Mutating a minibinder against a Death-on-curing family protein

The target was a Death-on-curing family protein from Bacillaceae.

Target sequence: MKIESLRPEHIRMFHDMALKEFGGLPGEHEPSLIDSLAYKPFQIYNFGGHTYEPYPGLFMKAAVYMHTLSSNQYFVDGNKRTAYITAASFLELNGYVVVISDWELYFASKLVANKKWSLETLAGWLEINSVPESQYTEDMEPSKETLLQLYKEYIDLLNELEIQEILTEEEVEERKELQKLLDDMQ

Starting binder sequence: MKKEEREEEFLEILDDFKKSKNTSSSMKRFFALLRAAAKRFGKIGILRDILDYFEEKIFNSNESFEEALQAFILLIRFFIRRSDIRR

Co-folded model of the target and the binder:
């Protein structure tokens, strides 16, 4: 096997750390869901001697972890944080480093959770923003184009949440800071 | 000390441990080396919290040592490699 899966206990430990760092209540809504998730990216179907793999390739599999956790509330809290920690950790297990900060990774989780990004969009985004571990240096950053696109999409999401009257005070401050960054970059 | 130099030292400790036998004494030496490195790094809060968590998991539970160690290494790499300073 050339791509290694995560195990359920990896995901649970990532969640424990997400709660420790970012807060929230512990708990899983249904314990079997994390067990299933660990292997979901590796599903294959054999039918009449044919093999079908729904999630082919490393970055699609990473996206399945992140998309599923971001979208489905398997944990009481910390789903979006656990989502990107899990995807980034899965990629590192398999020799790739995501060169995106946890701040931007969180934005991606939010876009997925609010149905702005498909699984395929997330997979492509992870792929263009990852490097083999042998090429990684700590001063690597995403392209300006990557950041501009992400910030514009996230601001658009926050504007939609405001129209729906569900924008939080923290998100108001995020939008303000991001708009300033976006203006300075253009 | 640059963040990259701290990461490199930590990864060398991890690599040395991976090459050793997984005995109780080697695990204790491994954590002692990592805590010493963390103290030189200025006692980064998240690094200490991760070390405390996984030492408890490895020594005080029936969980697989290999799974716990792998998750620990991945978490350390995730948090060491990312700076989330936006100001």
């Amino acid at each position: 096997m050339k791509i290694e899966s995560l195990r359920p206990e990896h995901i649970r430990m990532f969640h424990d750390m997400a709660l420790k760092e970012f807060g929230g209540l512990p708990g899983e809504h249904e314990p079997s869901l994390i067990d299933s998730l660990a292997y979901k990216p590796f599903q294959i179907y054999n039918f009449g001697g044919h093999t079908y793999e729904p999630y082919p390739g490393l970055f699609m599999k990473a996206a399945v972890y992140m998309h599923t956790l971001s979208s489905n509330q398997y944990f009481v809290d910390g789903n979006k944080r656990t989502a990107y920690i899990t995807a980034a950790s899965f990629l590192e297990l398999n020799g790739y480093v995501v060169v995106i900060s946890d701040w931007e990774l969180y934005f991606a989780s939010k876009l997925v959770a609010n149905k702005k990004w498909s699984l395929e969009t997330l997979a492509g985004w992870l792929e263009i923003n990852s490097v083999p571990e042998s090429q990684y240096t700590e001063d690597m950053e995403p392209s300006k184009e990557t950041l501009l696109q992400l910030y514009k999409e996230y601001i658009d999401l926050l504007n939609e949440l405001e129209i729906q009257e569900i924008l939080t005070e923290e998100e108001v401050e995020e939008r303000k800071e991001l708009q300033k960054l976006l203006d300075d970059m253009q | 000390m640059k963040k990259e130099e701290r990461e490199e030292e930590f990864l060398e400790i991890l690599d040395d441990f991976k090459k050793s036998k997984n005995t109780s004494s080697s695990m204790k030496r491994f954590f002692a080396l990592l805590r010493a490195a963390a103290k030189r790094f200025g006692k980064i809060g998240i690094l200490r919290d991760i070390l405390d968590y996984f030492e408890e998991k490895i020594f005080n539970s029936n969980e697989s040592f290999e799974e716990a160690l792998q998750a620990f290494i991945l978490l350390i790499r995730f948090f060491i490699r990312r700076s989330d300073i936006r100001r």

Every structure and binding effect described here was predicted by computer rather than measured.

Trial 1 made the binder mutations Glu63→Ala and Arg86→Thr. Predicted binding was essentially unchanged, and the starting sequence remained the working design. Glu63, in a loop, had only grazed target Met13, and the alanine grazed target Glu9 instead. On helix 4, threonine gave up the arginine's packing against target Trp103, suggesting that this contact mattered little.

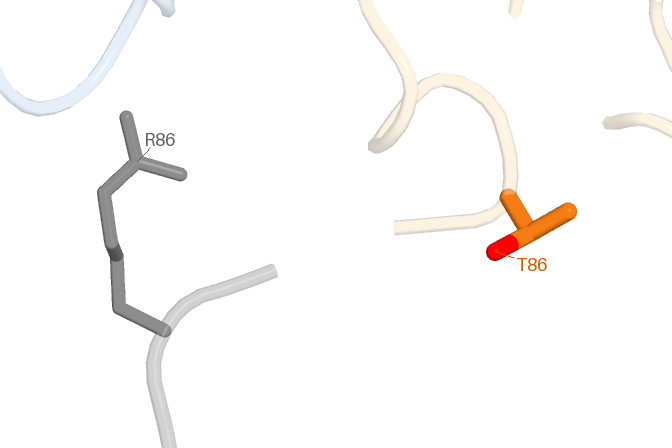
Arg86→Thr, with the old binder overlaid on the new pose, the old side chain gray and the new one orange; target residues, blue in close-ups, are too distant to appear here. Here and below, any dashes link polar atoms that lie close in one sampled model; some don't hold up in repeat predictions, and the text doesn't count them.

Trial 2, Lys3→Ile, made no appreciable difference to predicted binding and was not kept. This helix 1 lysine had rested against target Glu138, which the isoleucine hardly reached, so that packing appeared dispensable.

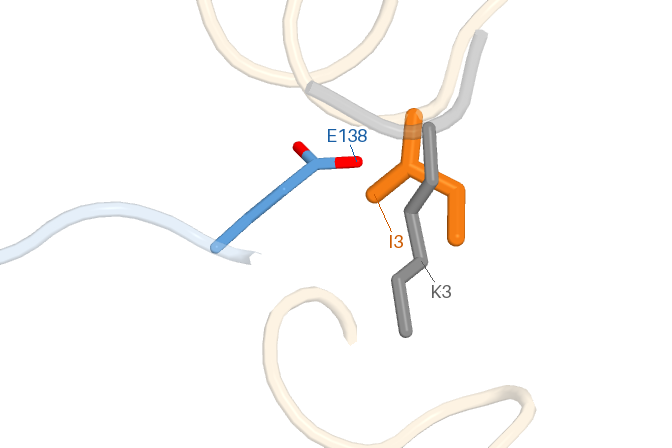
Lys3→Ile beside target Glu138.

Trial 3 combined Ile46→Leu, Lys57→Asn, Leu74→Val and Phe78→Ala. Predicted binding was far weaker, and the variant was dropped. It could not be placed reliably on the target. On helix 4, Leu74 had packed against target Phe14, Ser89, Glu92 and Leu93, and Phe78 against target Tyr84, Ile85, Ala88 and Leu105. Shrinking both probably left this largely nonpolar surface poorly filled, although the two helix 3 mutations, at positions with lighter contacts, may have contributed.

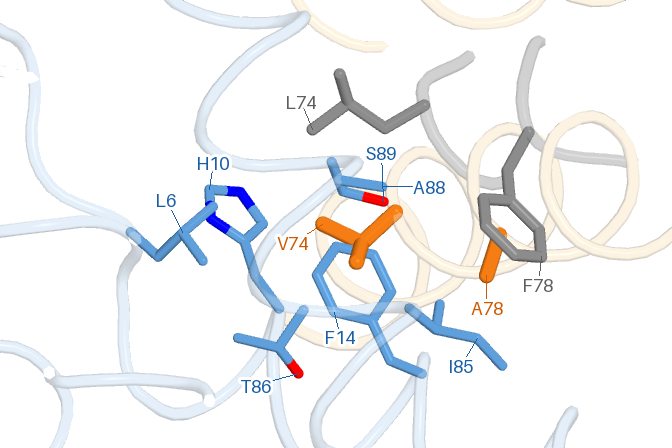
Leu74→Val and Phe78→Ala overlaid on the earlier pose, near target Phe14, Ile85, Ala88 and Ser89.

With Arg82→Gln and Asp84→Gly in trial 4, predicted binding stayed about level, and neither helix 4 mutation was retained. Arg82 had formed a salt bridge with target Glu92 and hydrogen bonds to the target backbone at Val98 and Ile100. Glutamine bonded to that backbone at Ile100 and Asp102, perhaps offsetting the lost charge pair. Binder position 84 made only glancing contact before and after.

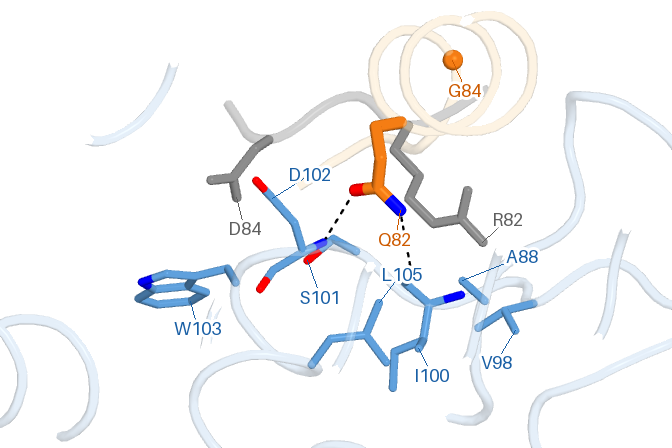
Arg82→Gln and Asp84→Gly with target Val98, Ile100, Ser101 and Asp102.

Trial 5 introduced Ile46→Tyr, Glu63→Tyr and Phe78→Ile. The variant greatly underperformed the working design in silico and was discarded, with no dependable model of the complex. Isoleucine is hydrophobic, but its short, branched shape may not cover target Tyr84, Ile85 and Ala88 as the flat ring had. The bulky tyrosines, replacing residues near target Glu21 and Met13, could also have interfered.

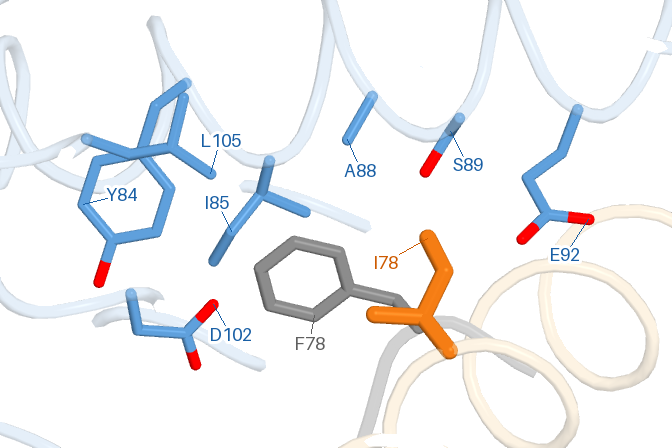
Phe78→Ile among target Tyr84, Ile85, Ala88 and Leu105.

Trial 6 tested Glu7→Lys alone. Predicted binding improved, and this became the working design. The helix 1 glutamate had made no lasting contact, whereas lysine formed a salt bridge with target Glu138. Turning a negative charge positive near an acidic target loop was the likely benefit. Binder Glu67 also gained packing against target Glu9.

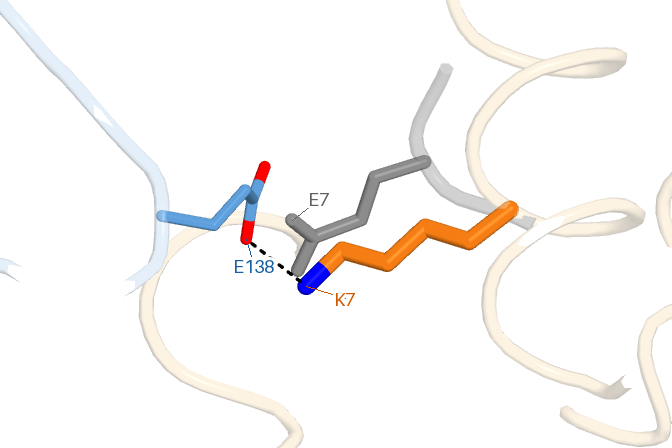
Glu7→Lys and target Glu138, with the old binder overlaid on the new pose.

In trial 7, Leu11→Glu, Ile50→Glu, Phe54→Trp and Leu75→Gln sharply reduced predicted binding and were rejected. No credible bound arrangement emerged. Binder Ile50 on helix 3 and Leu75 on helix 4 had both lain against target Met17, with Leu75 also reaching target Phe14, while binder Phe54 covered target Met13. Polar side chains and a larger ring plausibly suited this hydrophobic patch poorly, and a charge at position 11 might have disturbed the binder's own fold.

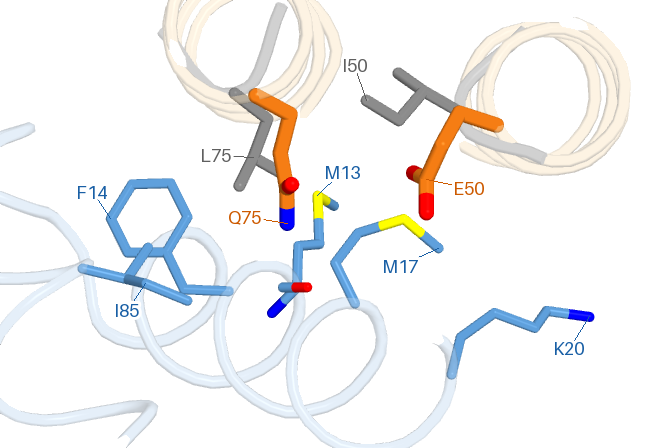
Leu75→Gln and Ile50→Glu overlaid on the earlier pose, near target Met13, Phe14 and Met17.

Trial 8 paired Ile46→Lys with Arg81→Tyr. The variant was predicted to bind worse and was set aside. Arg81 on helix 4 had formed salt bridges with target Glu92 and Glu133, while the neutral tyrosine kept only the packing against target Tyr136. Binder Lys46 lost the isoleucine's contact with target Glu21, and binder Arg82 lost its bond to the backbone of target Ile100. The missing salt bridges seemed the likeliest cause, though their effect was not isolated.

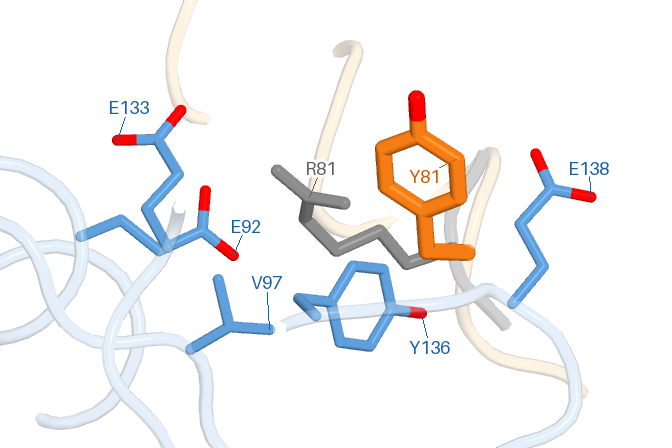
Arg81→Tyr with target Glu92, Val97, Glu133 and Tyr136.

Trial 9 made Leu74→Phe and Ile85→Val, both on helix 4. Predicted binding was much weaker, so the working design stood. The binder's placement became uncertain. Since binder Ile85 had merely brushed target Ser101, suspicion fell mainly on position 74, where a rigid ring may have been too large for the space by target Phe14 and Leu93.

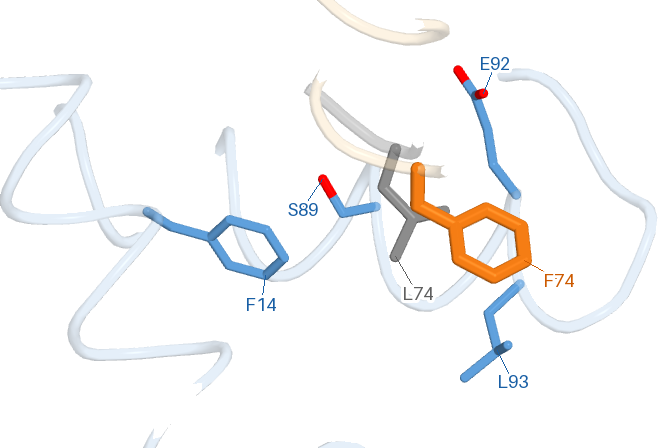
Leu74→Phe among target Phe14, Ser89, Glu92 and Leu93.

Trial 10 brought together Lys57→Leu, Glu67→Asp, Gln70→Thr and Ile85→Arg. It outperformed the working design in silico, and all four were carried forward. Leu57 on helix 3 packed against target Met13, which the lysine had only skimmed. On helix 4, Arg85 settled against target Ser101 and hydrogen-bonded to the backbone of target Met140. The binder's shorter Asp67 and Thr70 lost hydrogen bonds to target His10 but still touched it, and the salt bridge from position 67 to target Arg7 survived. The new contacts may have outweighed those losses, but no single mutation could be credited.

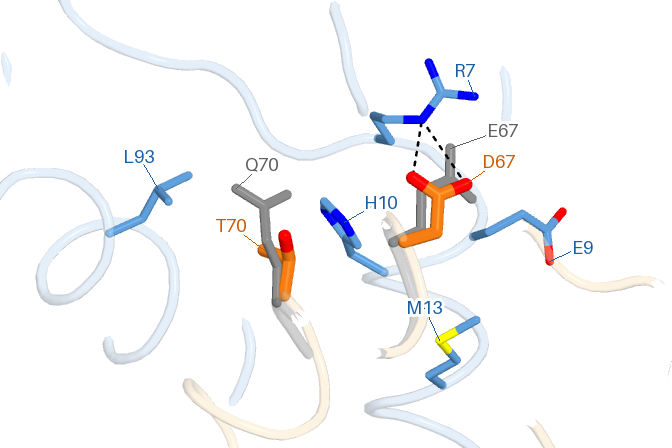
Glu67→Asp and Gln70→Thr near target Arg7, Glu9 and His10.

Asp67→Leu and Leu74→Gln, in trial 11, greatly reduced predicted binding and were not adopted. The complex could not be modelled with confidence. Leucine could not replace the aspartate's salt bridge to target Arg7, and glutamine brought a polar amide to the position facing target Phe14 and Leu93. Either mismatch could have been responsible.

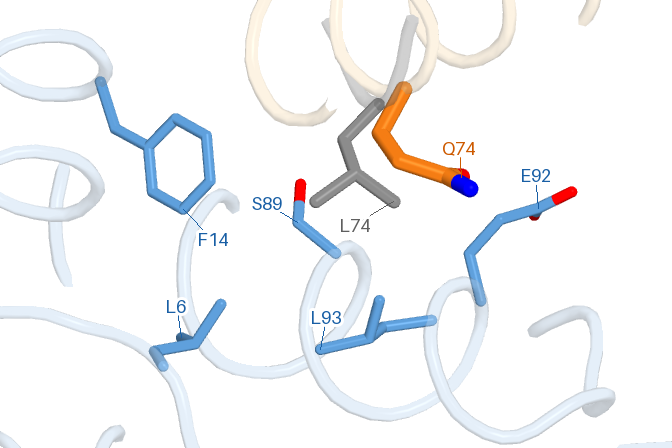
Leu74→Gln overlaid on the earlier pose, near target Phe14, Ser89 and Leu93.

Trial 12 comprised Phe54→Gln, Ala71→Asn and Arg81→Asn. This variant was predicted to bind far worse and went no further. It had no well-defined position on the target. Binder Phe54 had covered target Met13, and the small Ala71 on helix 4 had sat against target His10 and Met13, probably leaving little room for an amide. Asparagine at binder position 81 also lacked the charge to pair with target Glu92 and Glu133.

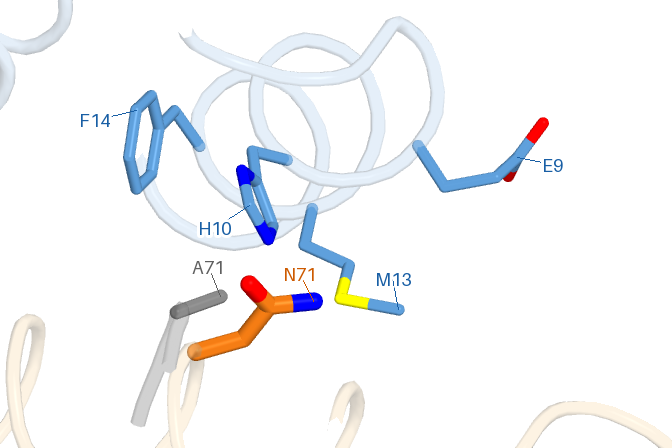
Ala71→Asn overlaid on the earlier pose, near target His10, Met13 and Phe14.

For trial 13, the mutations were Asp49→Lys, Leu57→Tyr, Asp67→Tyr and Phe78→Leu. Predicted binding fell steeply, and none was kept. Without a trustworthy bound structure, only the old contacts offered clues. Tyr67 removed the charge that had paired with target Arg7, and Leu78 removed the ring lying against target Tyr84 and Ile85. On helix 3, Lys49 may have been repelled by target Lys20.

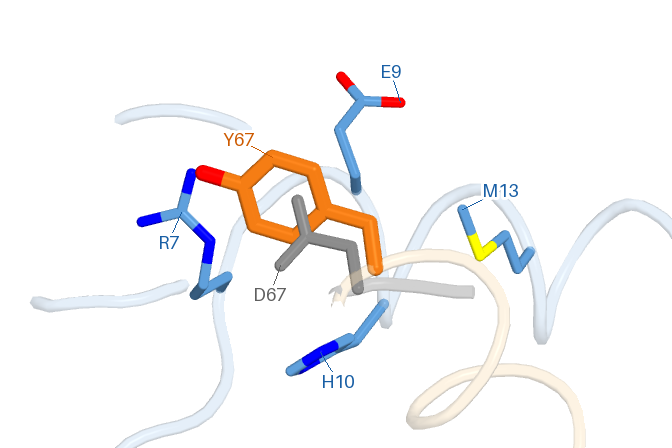
Asp67→Tyr overlaid on the earlier pose, near target Arg7, Glu9 and His10.

Trial 14 altered helix 4 with Leu74→Tyr, Arg77→His, Arg81→Glu and Arg85→Tyr. It underperformed in silico by a wide margin and was dropped, yielding no convincing complex. Binder Arg77 and Arg81 had both formed salt bridges with target Glu92 and Glu133, which a glutamate would be expected to repel. The variant also replaced the arginine that had bonded to the backbone of target Met140, and may have overfilled the site of binder Leu74.

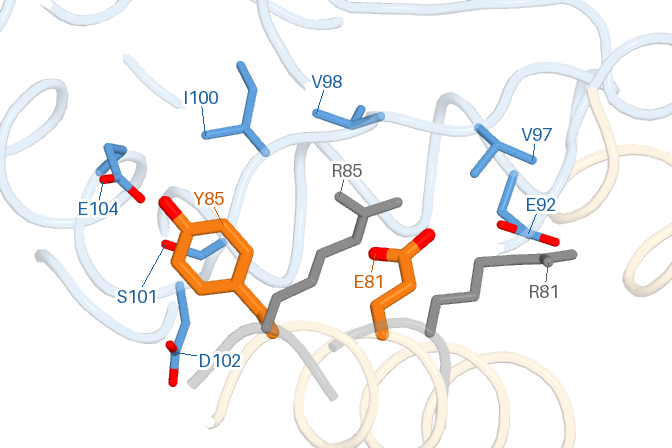
Arg85→Tyr and Arg81→Glu overlaid on the earlier pose, near target Glu92, Val97 and Ser101.

Trial 15 applied Ile50→Val, Arg77→Lys and Arg82→Gln. Predicted binding was stronger, and all three entered the working design. Val50 still packed against target Met17, and Lys77 kept the salt bridge to target Glu133 but not the one to Glu92. Gln82 hydrogen-bonded to the target backbone at Ile100 and Asp102 instead of Val98 and Ile100. Elsewhere, binder Asp84 gained a hydrogen bond to target Tyr136 and binder Phe79 reached target Met17, while some contacts lapsed, including that of binder Phe78 with target Leu105. Arg82→Gln had brought no gain alongside Asp84→Gly in trial 4, so the benefit may have depended on keeping Asp84 or come from the other mutations.

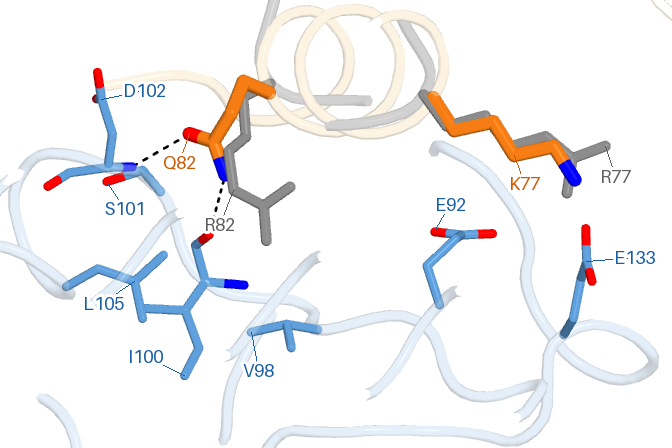
Arg82→Gln and Arg77→Lys with target Glu92, Ile100, Asp102 and Glu133.

In trial 16, Ala68→Ile and Leu69→Lys improved predicted binding, and both were retained. On helix 4, position 68 only grazed target Met13 before and after, and position 69 had no stable target contact in either form. Binder Asp67 gained a hydrogen bond to target His10, while binder Phe79 lost its packing against target Met17. These contacts did not clearly explain the gain.

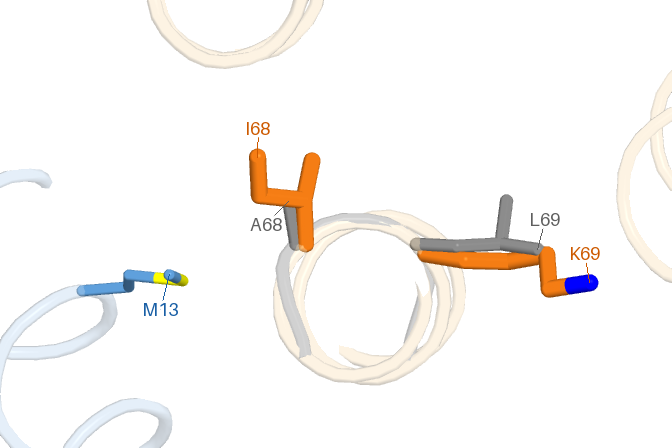
Ala68→Ile and Leu69→Lys near target Met13.

Trial 17, with Glu4→Val on helix 1 and Ile76→Met on helix 4, left predicted binding about the same and was not carried forward. Neither position consistently touched the target before or after, which probably accounted for the tolerance.

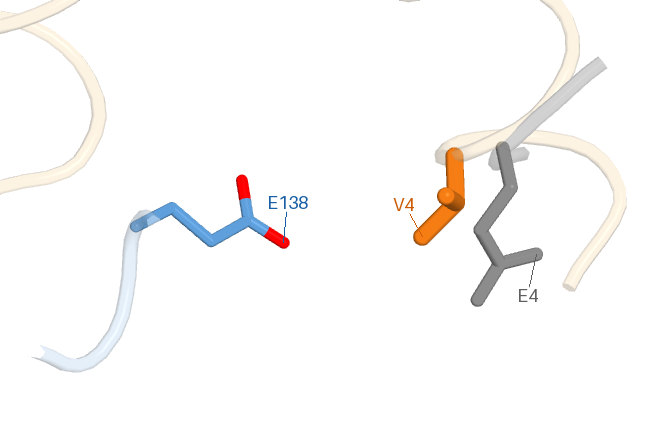
Glu4→Val near target Glu138.

Trial 18 combined Lys21→Asp, Ala71→Gly and Phe78→Tyr. Predicted binding was reduced, and the working design stayed as it was. Binder position 21, in a loop, made no persistent contact. Glycine loosened the alanine's packing against target His10 and Met13, and binder Phe54 and Glu63 also lost their packing against that methionine. Tyr78 still lay against target Tyr84, Ile85 and Ala88. The missing methyl group was a plausible cause, though a cost from the tyrosine's hydroxyl could not be excluded.

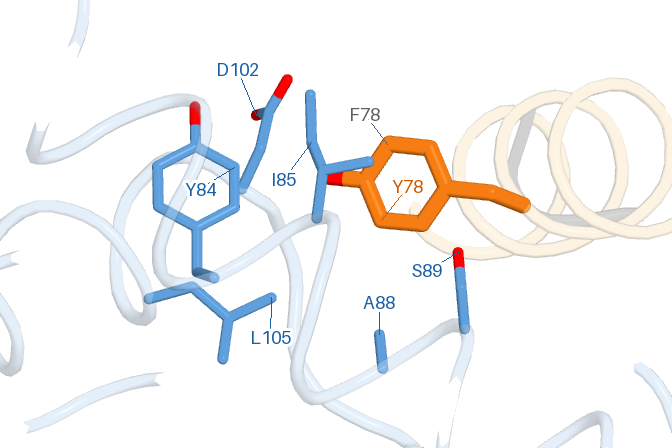
Phe78→Tyr among target Tyr84, Ile85 and Ala88.

The best design was the one from trial 16, which was predicted to bind far better than the start and had a confidently modelled interface. It carried Glu7→Lys, Ile50→Val, Lys57→Leu, Glu67→Asp, Ala68→Ile, Leu69→Lys, Gln70→Thr, Arg77→Lys, Arg82→Gln and Ile85→Arg.

Final binder sequence: MKKEERKEEFLEILDDFKKSKNTSSSMKRFFALLRAAAKRFGKIGILRDVLDYFEELIFNSNESFEDIKTAFILLIKFFIRQSDRRR

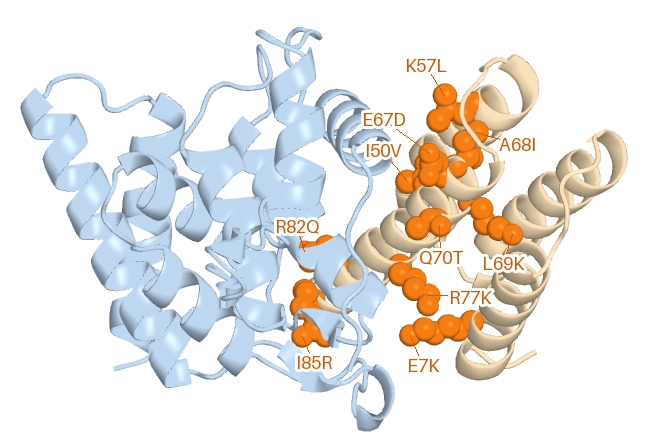
The final complex, with the target pale blue, the binder pale orange and side chains that differ from the start as orange spheres.

Overall, the predictions favored a closely fitted hydrophobic center on binder helices 3 and 4. This meant leucine at 74 against target Phe14 and Leu93, and phenylalanine at 78 against target Tyr84, Ile85 and Ala88. It also meant alanine at 71 and nonpolar side chains at 50, 54, 57 and 75, over target Met13, Phe14 and Met17. Binder Tyr53 packed there too and hydrogen-bonded to target Asp16, but was never varied.

Around that center, the predictions favored complementary charges: lysine at binder position 7 for target Glu138, an acid at 67 for target Arg7, and lysine or arginine at 77 with arginine at 81 for target Glu92 and Glu133. The best design also used binder Gln82 and Arg85 to hydrogen-bond to the backbone of target loops. Binder positions 3, 4, 76 and 86 tolerated the mutations tried.

The predictions disfavored variants that made binder position 74 smaller, larger or polar, replaced Phe78 or Ala71, put polar groups over the target's methionines, or removed the positive charge at binder position 81. Each of those changes came with other mutations, so these cautions rest on recurring patterns. Only Glu7→Lys was shown to improve predicted binding on its own.